Target, a DUF3052 domain-containing protein from Pseudomonadota: MNEKTVADKMFLRTAKSMLVLNGQVNPNVAAQMPAEIVKEGDGPFDVILMFCMHRKDLEHYFDIAKRKLGEKGSLWIAYLKQTASKATDINRDSINAYAKENGITGVAMISIDGDWSALRLKRIEI

Starting design, a 79-residue minibinder: MSLEERIERLVDLAFDIVFEAVEQGAVDVDAYYIPGHGIMIELTPEDVAELRSYDPSRPETREQIRAFLRRRIRAVLAQ

Computed backbone of the complex, before any changes:
């Protein structure tokens, strides 16, 4: 039986490089990322996945992601569903608003697992 | 600008994201955002099934996606 993985939902088939930030907060999902494209370094990366439990995670890792994201790359910000926990100071809308102030806007949303969702974001083109 | 002109502009903004999803078979999303407008298009299971039914190799698929978006955006703006 084959089920779609999180990676299948994330458009990774054409990605050549991927960065995972703060993956330790969800190691099961982080381990599903295709090892052959997960890399370290300065980028630019085709895909960045960052896990955020709180506003401080968002602000810290977004600065890193913004510097390293390729011009046409996808940023995935994973956040806790309201039903999953007391992730009370960020949500889908506040994440999108924060990113838009920095030139990166949400384009889609997926469910990752029972506790986590992810927002797909891309650089705003003029 | 007329309502129809506004709808077509919003379709244009969302088209590439949805077409990419159809091409990759990655249509199982909860929602799309229209870039730069804060408008959210939530998908029902029926919407996901409709997108999954499109064949990205066929020439009519682009207009199928545009018609899908036009219908969904009209519904959102009517609320």
């Amino acid at each position: 039986m084959n089920e779609k993985t999180v990676a299948d939902k994330m458009f990774l088939r054409t990605a050549k490089s991927m960065l995972v930030l703060n993956g330790q907060v969800n190691p099961n999902v982080a381990a599903q990322m295709p090892a052959e494209i997960v890399k370290e370094g300065d980028g630019p990366f085709d895909v960045i996945l960052m896990f955020c439990m709180h506003r401080k995670d968002l602000e810290h890792y977004f600065d890193i992601a913004k510097r390293k994201l390729g011009e046409k790359g996808s940023l995935w910000i994973a956040y806790l569903k309201q039903t999953a926990s007391k992730a009370t100071d960020i949500n889908r809308d506040s994440i999108n608003a924060y990113a838009k102030e920095n030139g990166i806007t949400g384009v889609a949303m997926i469910s990752i697992d029972g506790d986590w969702s992810a927002l797909r974001l891309k650089r705003i083109e003029i | 600008m007329s309502l129809e002109e506004r709808i077509e502009r919003l379709v244009d903004l969302a088209f590439d994201i949805v077409f990419e999803a159809v091409e990759q078979g990655a249509v199982d999303v909860d929602a799309y955002y229209i870039p730069g407008h804060g408008i959210m298009i939530e998908l029902t299971p029926e919407d996901v099934a409709e997108l999954r039914s499109y064949d990205p190799s066929r020439p009519e698929t682009r207009e199928q996606i545009r018609a899908f978006l036009r219908r969904r955006i009209r519904a959102v703006l009517a609320q």

The site combined a target strand with a nearby loop. The binder's first strand (residues 30–33) formed backbone hydrogen bonds with target V107 and M109, while its first helix and the following loop gathered around target F11. Target R92 and R120 offered polar partners to binder Y33 and E20, respectively. All structures and outcomes came from a predictive model, and none was measured. Each mutant was built on and compared with the working design, the best one up to that point.

## V29P

Binder V29, in the loop before the first strand, rested against target I110. Proline reduced predicted binding. It only grazed target A108, M109 and I110, although binder P35 gained contact with target I124. Lost hydrophobic packing or a constrained backbone may have been responsible.

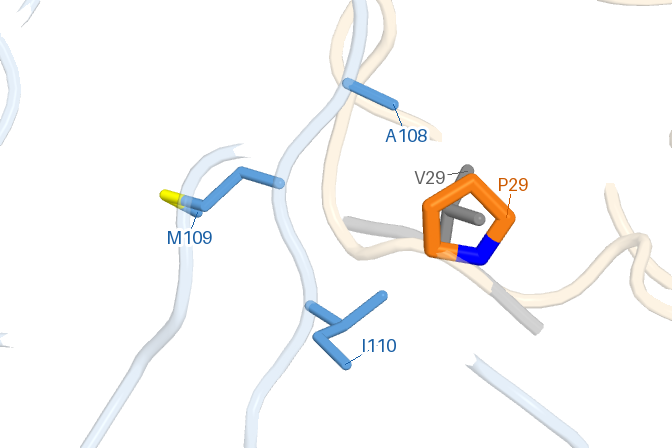
V29P beside target A108, M109 and I110, with the old side chain gray, the new one orange and target residues blue. These views use one predicted model apiece and draw its polar contacts as dashes; the description keeps to bonds found in a majority of the models.

## Q24F

Q24, in the binder's first helix, lay against target F11. With phenylalanine, predicted binding was essentially unchanged. The ring kept that contact and also reached target T14, but the added surface apparently offered no net advantage.

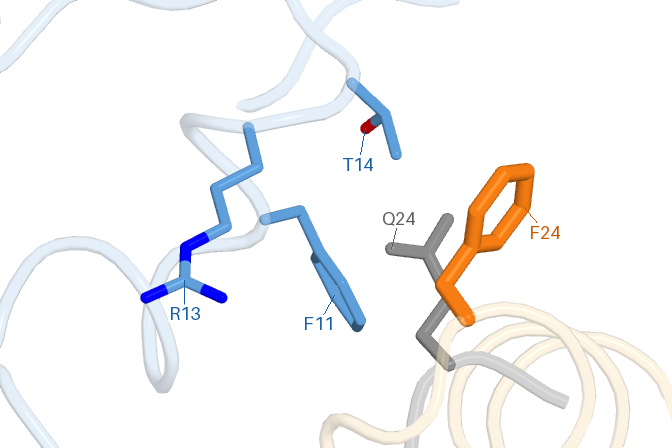
Q24F with target F11, R13 and T14.

## V29I+Y32M

Binder V29 contacted target I110, and the strand residue Y32 contacted target A108. The double mutant was inferior by the score. I29 shifted onto A108, while M32 merely brushed target V107 and A108. Either lost contact could have mattered, and the two effects were not separated.

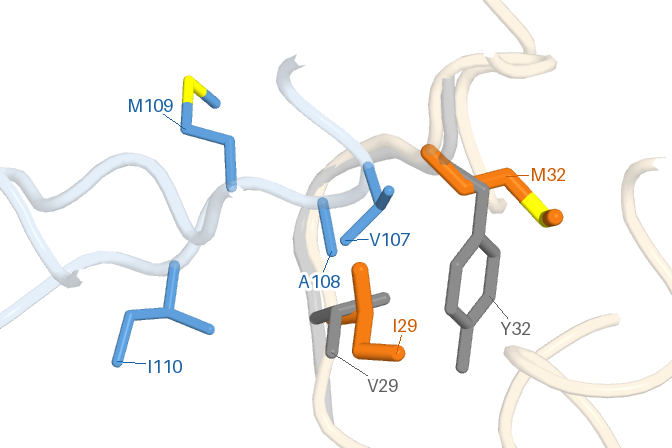
V29I+Y32M along target V107 to I110.

## E20D

Binder E20 touched target F11 and formed a salt bridge with target R120. The calculation rated aspartate about the same. The shorter side chain kept F11 but lost the bridge. New links, from binder E23 to target R13 and binder D28 to target K9, may have compensated.

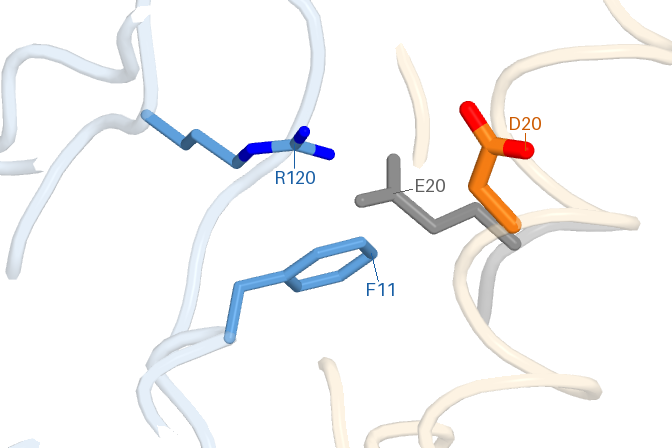
E20D with target F11 and R120.

## Q24R+A26M

Binder Q24 and the loop residue A26 both bordered target F11. The modelled interaction got weaker when they were replaced together. M26 still met F11, but R24 only skimmed target T14, and binder E20 and A21 lost their F11 contacts. The longer pair probably disturbed the cluster around that ring.

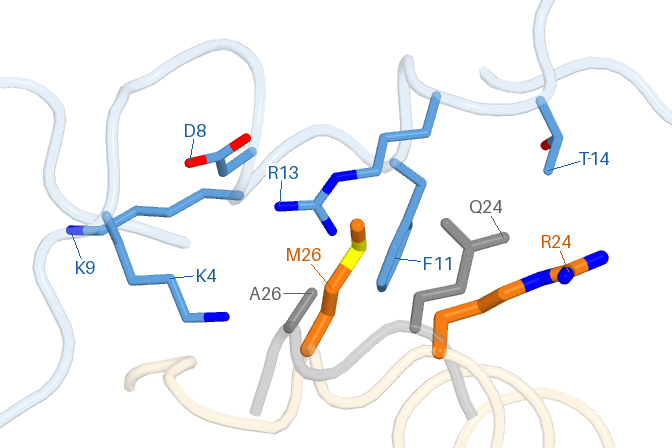
Q24R+A26M near target K9, F11 and T14.

## A26D

The methyl group of binder A26 sat against target F11. Aspartate was disfavored by the calculation. It retained that contact, and binder D28 reached target K4, but binder G25 lost its backbone hydrogen bond to K4 and D30 its packing with target M109. A charge beside the nonpolar ring was plausibly costly.

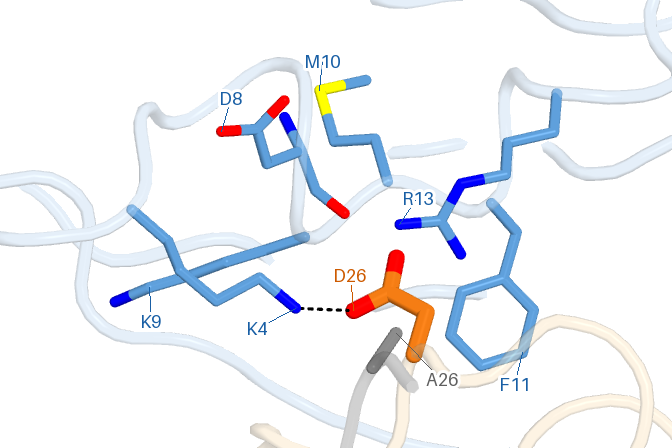
A26D near target K4, D8, K9 and F11.

## Y32P

Binder Y32 lay on target A108, within the paired strand. Proline made the design far less likely to bind, by the model. No reliable bound arrangement emerged, so contacts could not be assigned. Proline lacks an amide hydrogen and restricts the backbone, which likely distorted the strand.

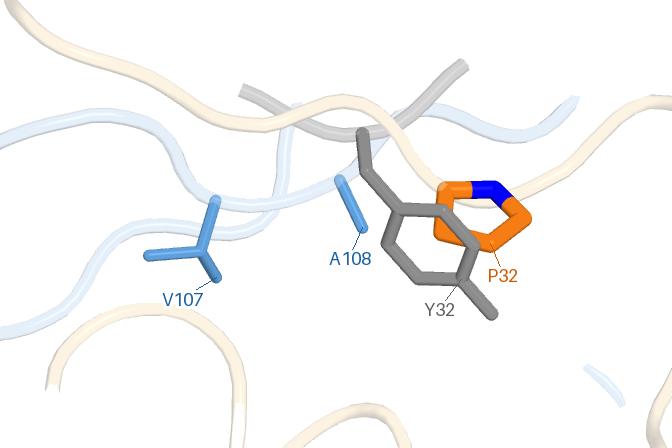
Y32P with target V107 and A108.

## I41L

I41, in the binder's second strand, had no consistent contact with the target. Leucine left predicted binding about where it was. It made no lasting contact either, as might be expected of a conservative exchange outside the interface.

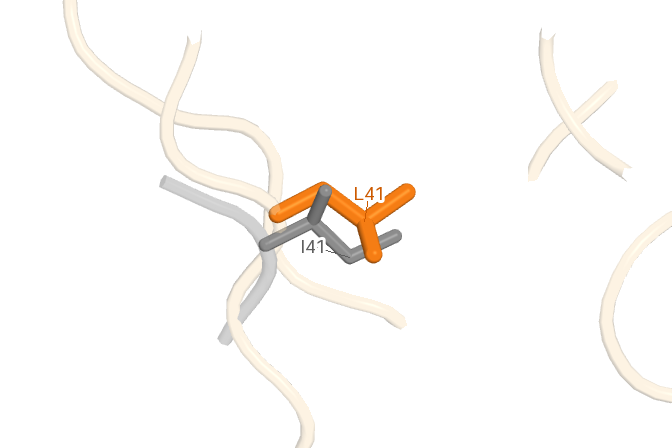
I41L, with no target residue near enough to be drawn.

## D28E

Binder loop residue D28 made only glancing contact with target K9 and I110. The glutamate mutant was comparable by the score. Its longer side chain settled against target K4 and K9, but contacts with flexible lysines may have been worth little.

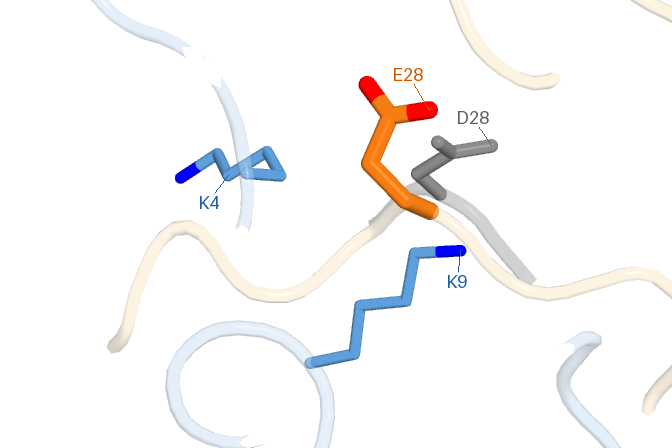
D28E with target K4 and K9.

## A26I

Binder A26, next to target F11, was changed to isoleucine. The modelled interaction was about as strong as before. I26 touched target D8, K9 and F11, and binder Y33 gained a hydrogen bond to target D93, while binder G25 lost its bond to target K4. These changes may have balanced out.

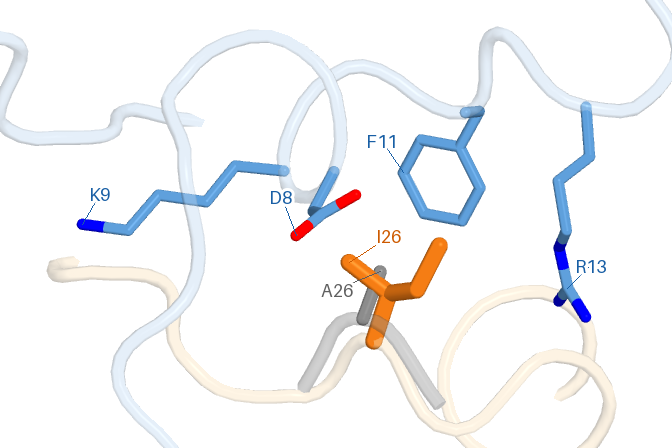
A26I among target D8, K9, F11 and R13.

## A31G

Binder A31 paired through its backbone with target M109. Glycine improved predicted binding, and this mutant became the working design. The pairing persisted, binder D28 gained a salt bridge with target K4, and Y33 bonded to target D93, although binder A21 left target F11. Removing the methyl group may have let the strand seat differently.

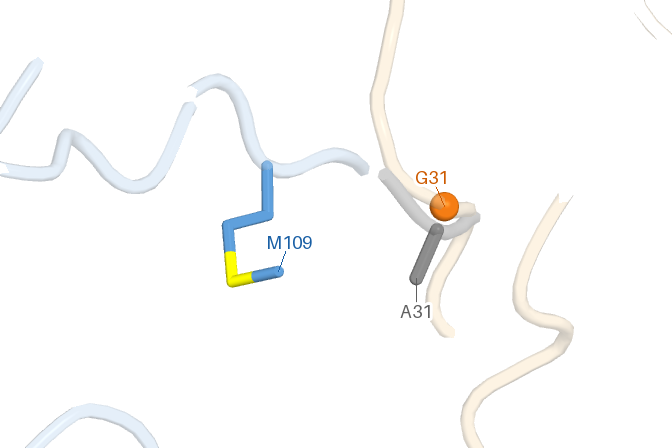
A31G opposite target M109.

## G31F+Y33F

Binder G31 paired with target M109. Y33 hydrogen-bonded to target R92 and D93 and lay among R92, N96, G106, V107 and L119. The two phenylalanines sharply reduced predicted binding. Backbone pairing survived and F31 added packing with M109, but F33 lacked the side-chain hydrogen bonds, and binder D28 and D30 lost target K4 and I110, respectively. Crowding at position 31 was a plausible cause, though neither mutation was tested alone.

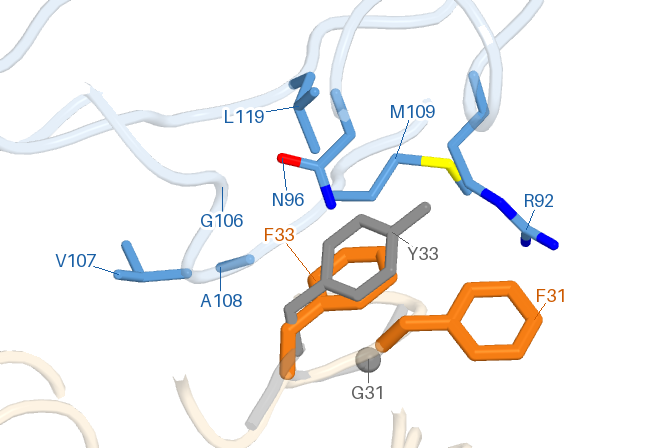
G31F+Y33F with target R92, V107, M109 and L119.

## G36A

Binder G36, in a loop, made a backbone hydrogen bond to target K100. Alanine was inferior by the score. It kept that bond and added one to target T105, while binder D28 lost its salt bridge with target K4. The loop may have needed a conformation easier for glycine.

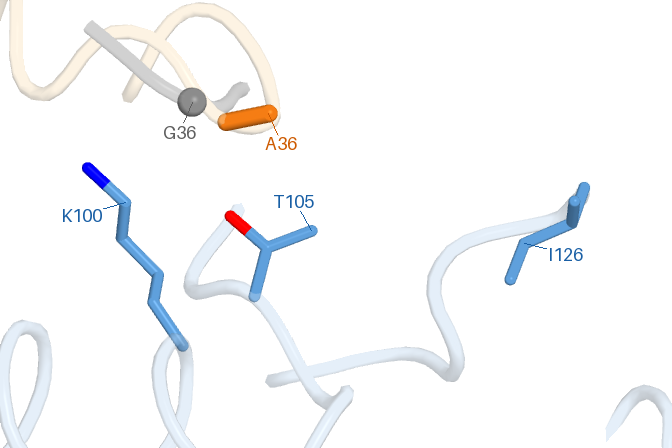
G36A near target K100, T105 and I126.

## Y33L+M40V

Binder Y33 hydrogen-bonded to target R92 and D93 while covering the patch around V107 and L119, and binder M40 leaned on R92. The calculation favored the pair of mutations, and both joined A31G in the working design. L33 gave up those polar bonds but kept its backbone pairing and contacted target G106 through M109, plus L119. V40 met target M109, and binder A21 returned to target F11, although G36 lost its bond to target K100. A better hydrophobic fit probably outweighed the losses, but neither mutation could be credited alone.

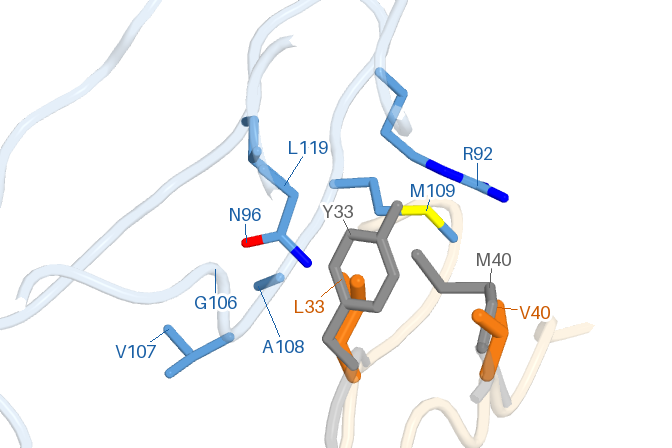
Y33L+M40V with target R92, G106 to M109, and L119.

## E20W

Binder E20 still touched target F11 and formed its salt bridge with target R120. Tryptophan weakened the modelled interaction. It lay against R120 without the charge pairing, and neither it nor binder A21 held F11. Since aspartate had lost the bridge without penalty, disrupted packing around F11 seemed the likelier cause.

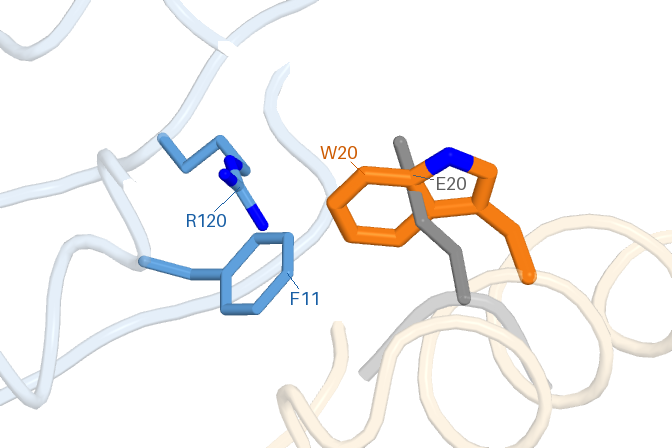
E20W with target F11 and R120.

## A14L

A14, in the binder's first helix, had no stable target contact. Leucine made the design more likely to bind, by the model, and was carried forward. L14 only grazed target V107, while binder I17 gained contact with target K122. These small changes did not clearly explain the gain, though leucine may have helped position the helix.

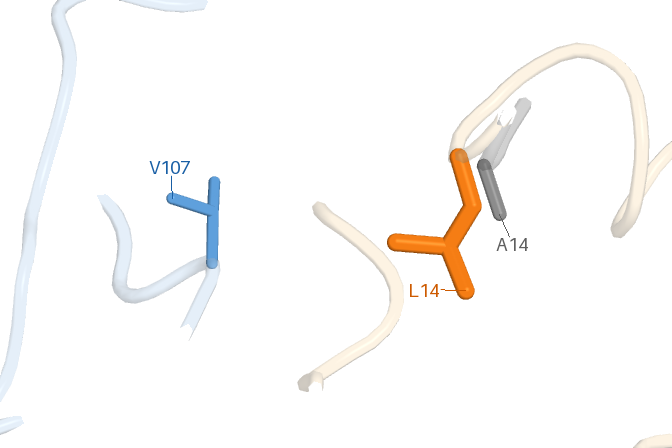
A14L near target V107.

## Y32L

Binder Y32, resting on target A108, was replaced by leucine. Predicted binding was reduced. L32 made only marginal contact with target V107 and A108, and binder L33 lost target G106, although E23 gained a hydrogen bond to target R13. Leucine apparently could not replace the broad aromatic face.

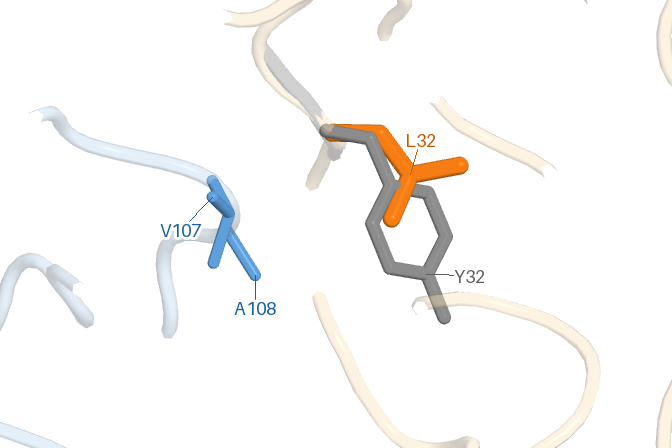
Y32L with target V107 and A108.

## Y32I

The same binder tyrosine over target A108 was changed to isoleucine. The calculation strongly disfavored this mutant. I32 scarcely reached target V107 and A108, and binder E20 lost target F11. Loss of the ring probably contributed, but the contacts did not clearly explain the larger penalty than with leucine.

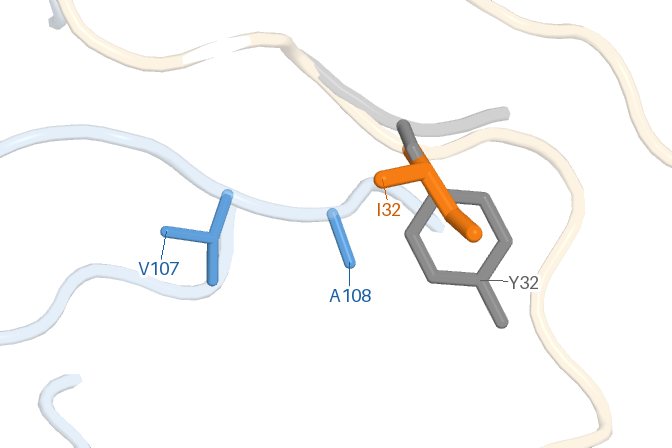
Y32I with target V107 and A108.

## Final design and target preferences

The best design, A14L+A31G+Y33L+M40V, was far superior to the start by the score and had a confidently predicted interface.

Final sequence: MSLEERIERLVDLLFDIVFEAVEQGAVDVDGYLIPGHGIVIELTPEDVAELRSYDPSRPETREQIRAFLRRRIRAVLAQ

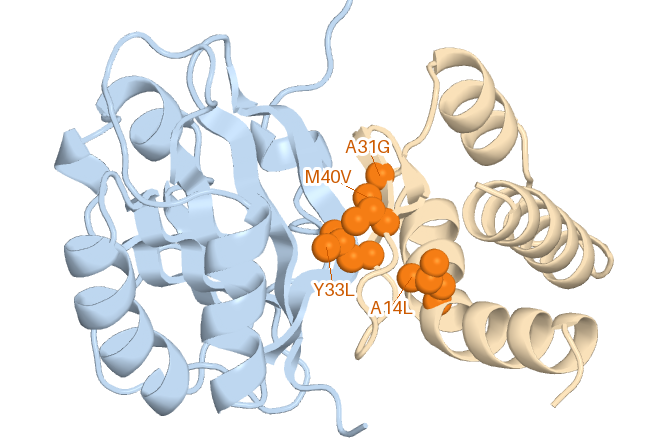
The final complex, with the target pale blue, the binder pale orange and side chains that differ from the start as orange spheres.

The predictions favored a binder strand paired with target V107 and M109, carrying glycine at position 31 and tyrosine at 32 over target A108. They also favored aliphatic side chains at binder 33 and 40, tested together, against the patch around target M109. Binder V29 covered target I110, leucine was preferred at 14, and I17 lay on target V107 and K122. Binder E20, A21, Q24 and A26 surrounded target F11, where aspartate at 20, phenylalanine at 24 or isoleucine at 26 was tolerated without benefit.

The calculation argued against proline at binder 29 or 32, aliphatic replacements for Y32, negative charge at 26, tryptophan at 20 and alanine at 36, as well as the pairs Q24R+A26M and G31F+Y33F. Overall, it favored close hydrophobic packing along an undistorted strand, with target F11 kept covered.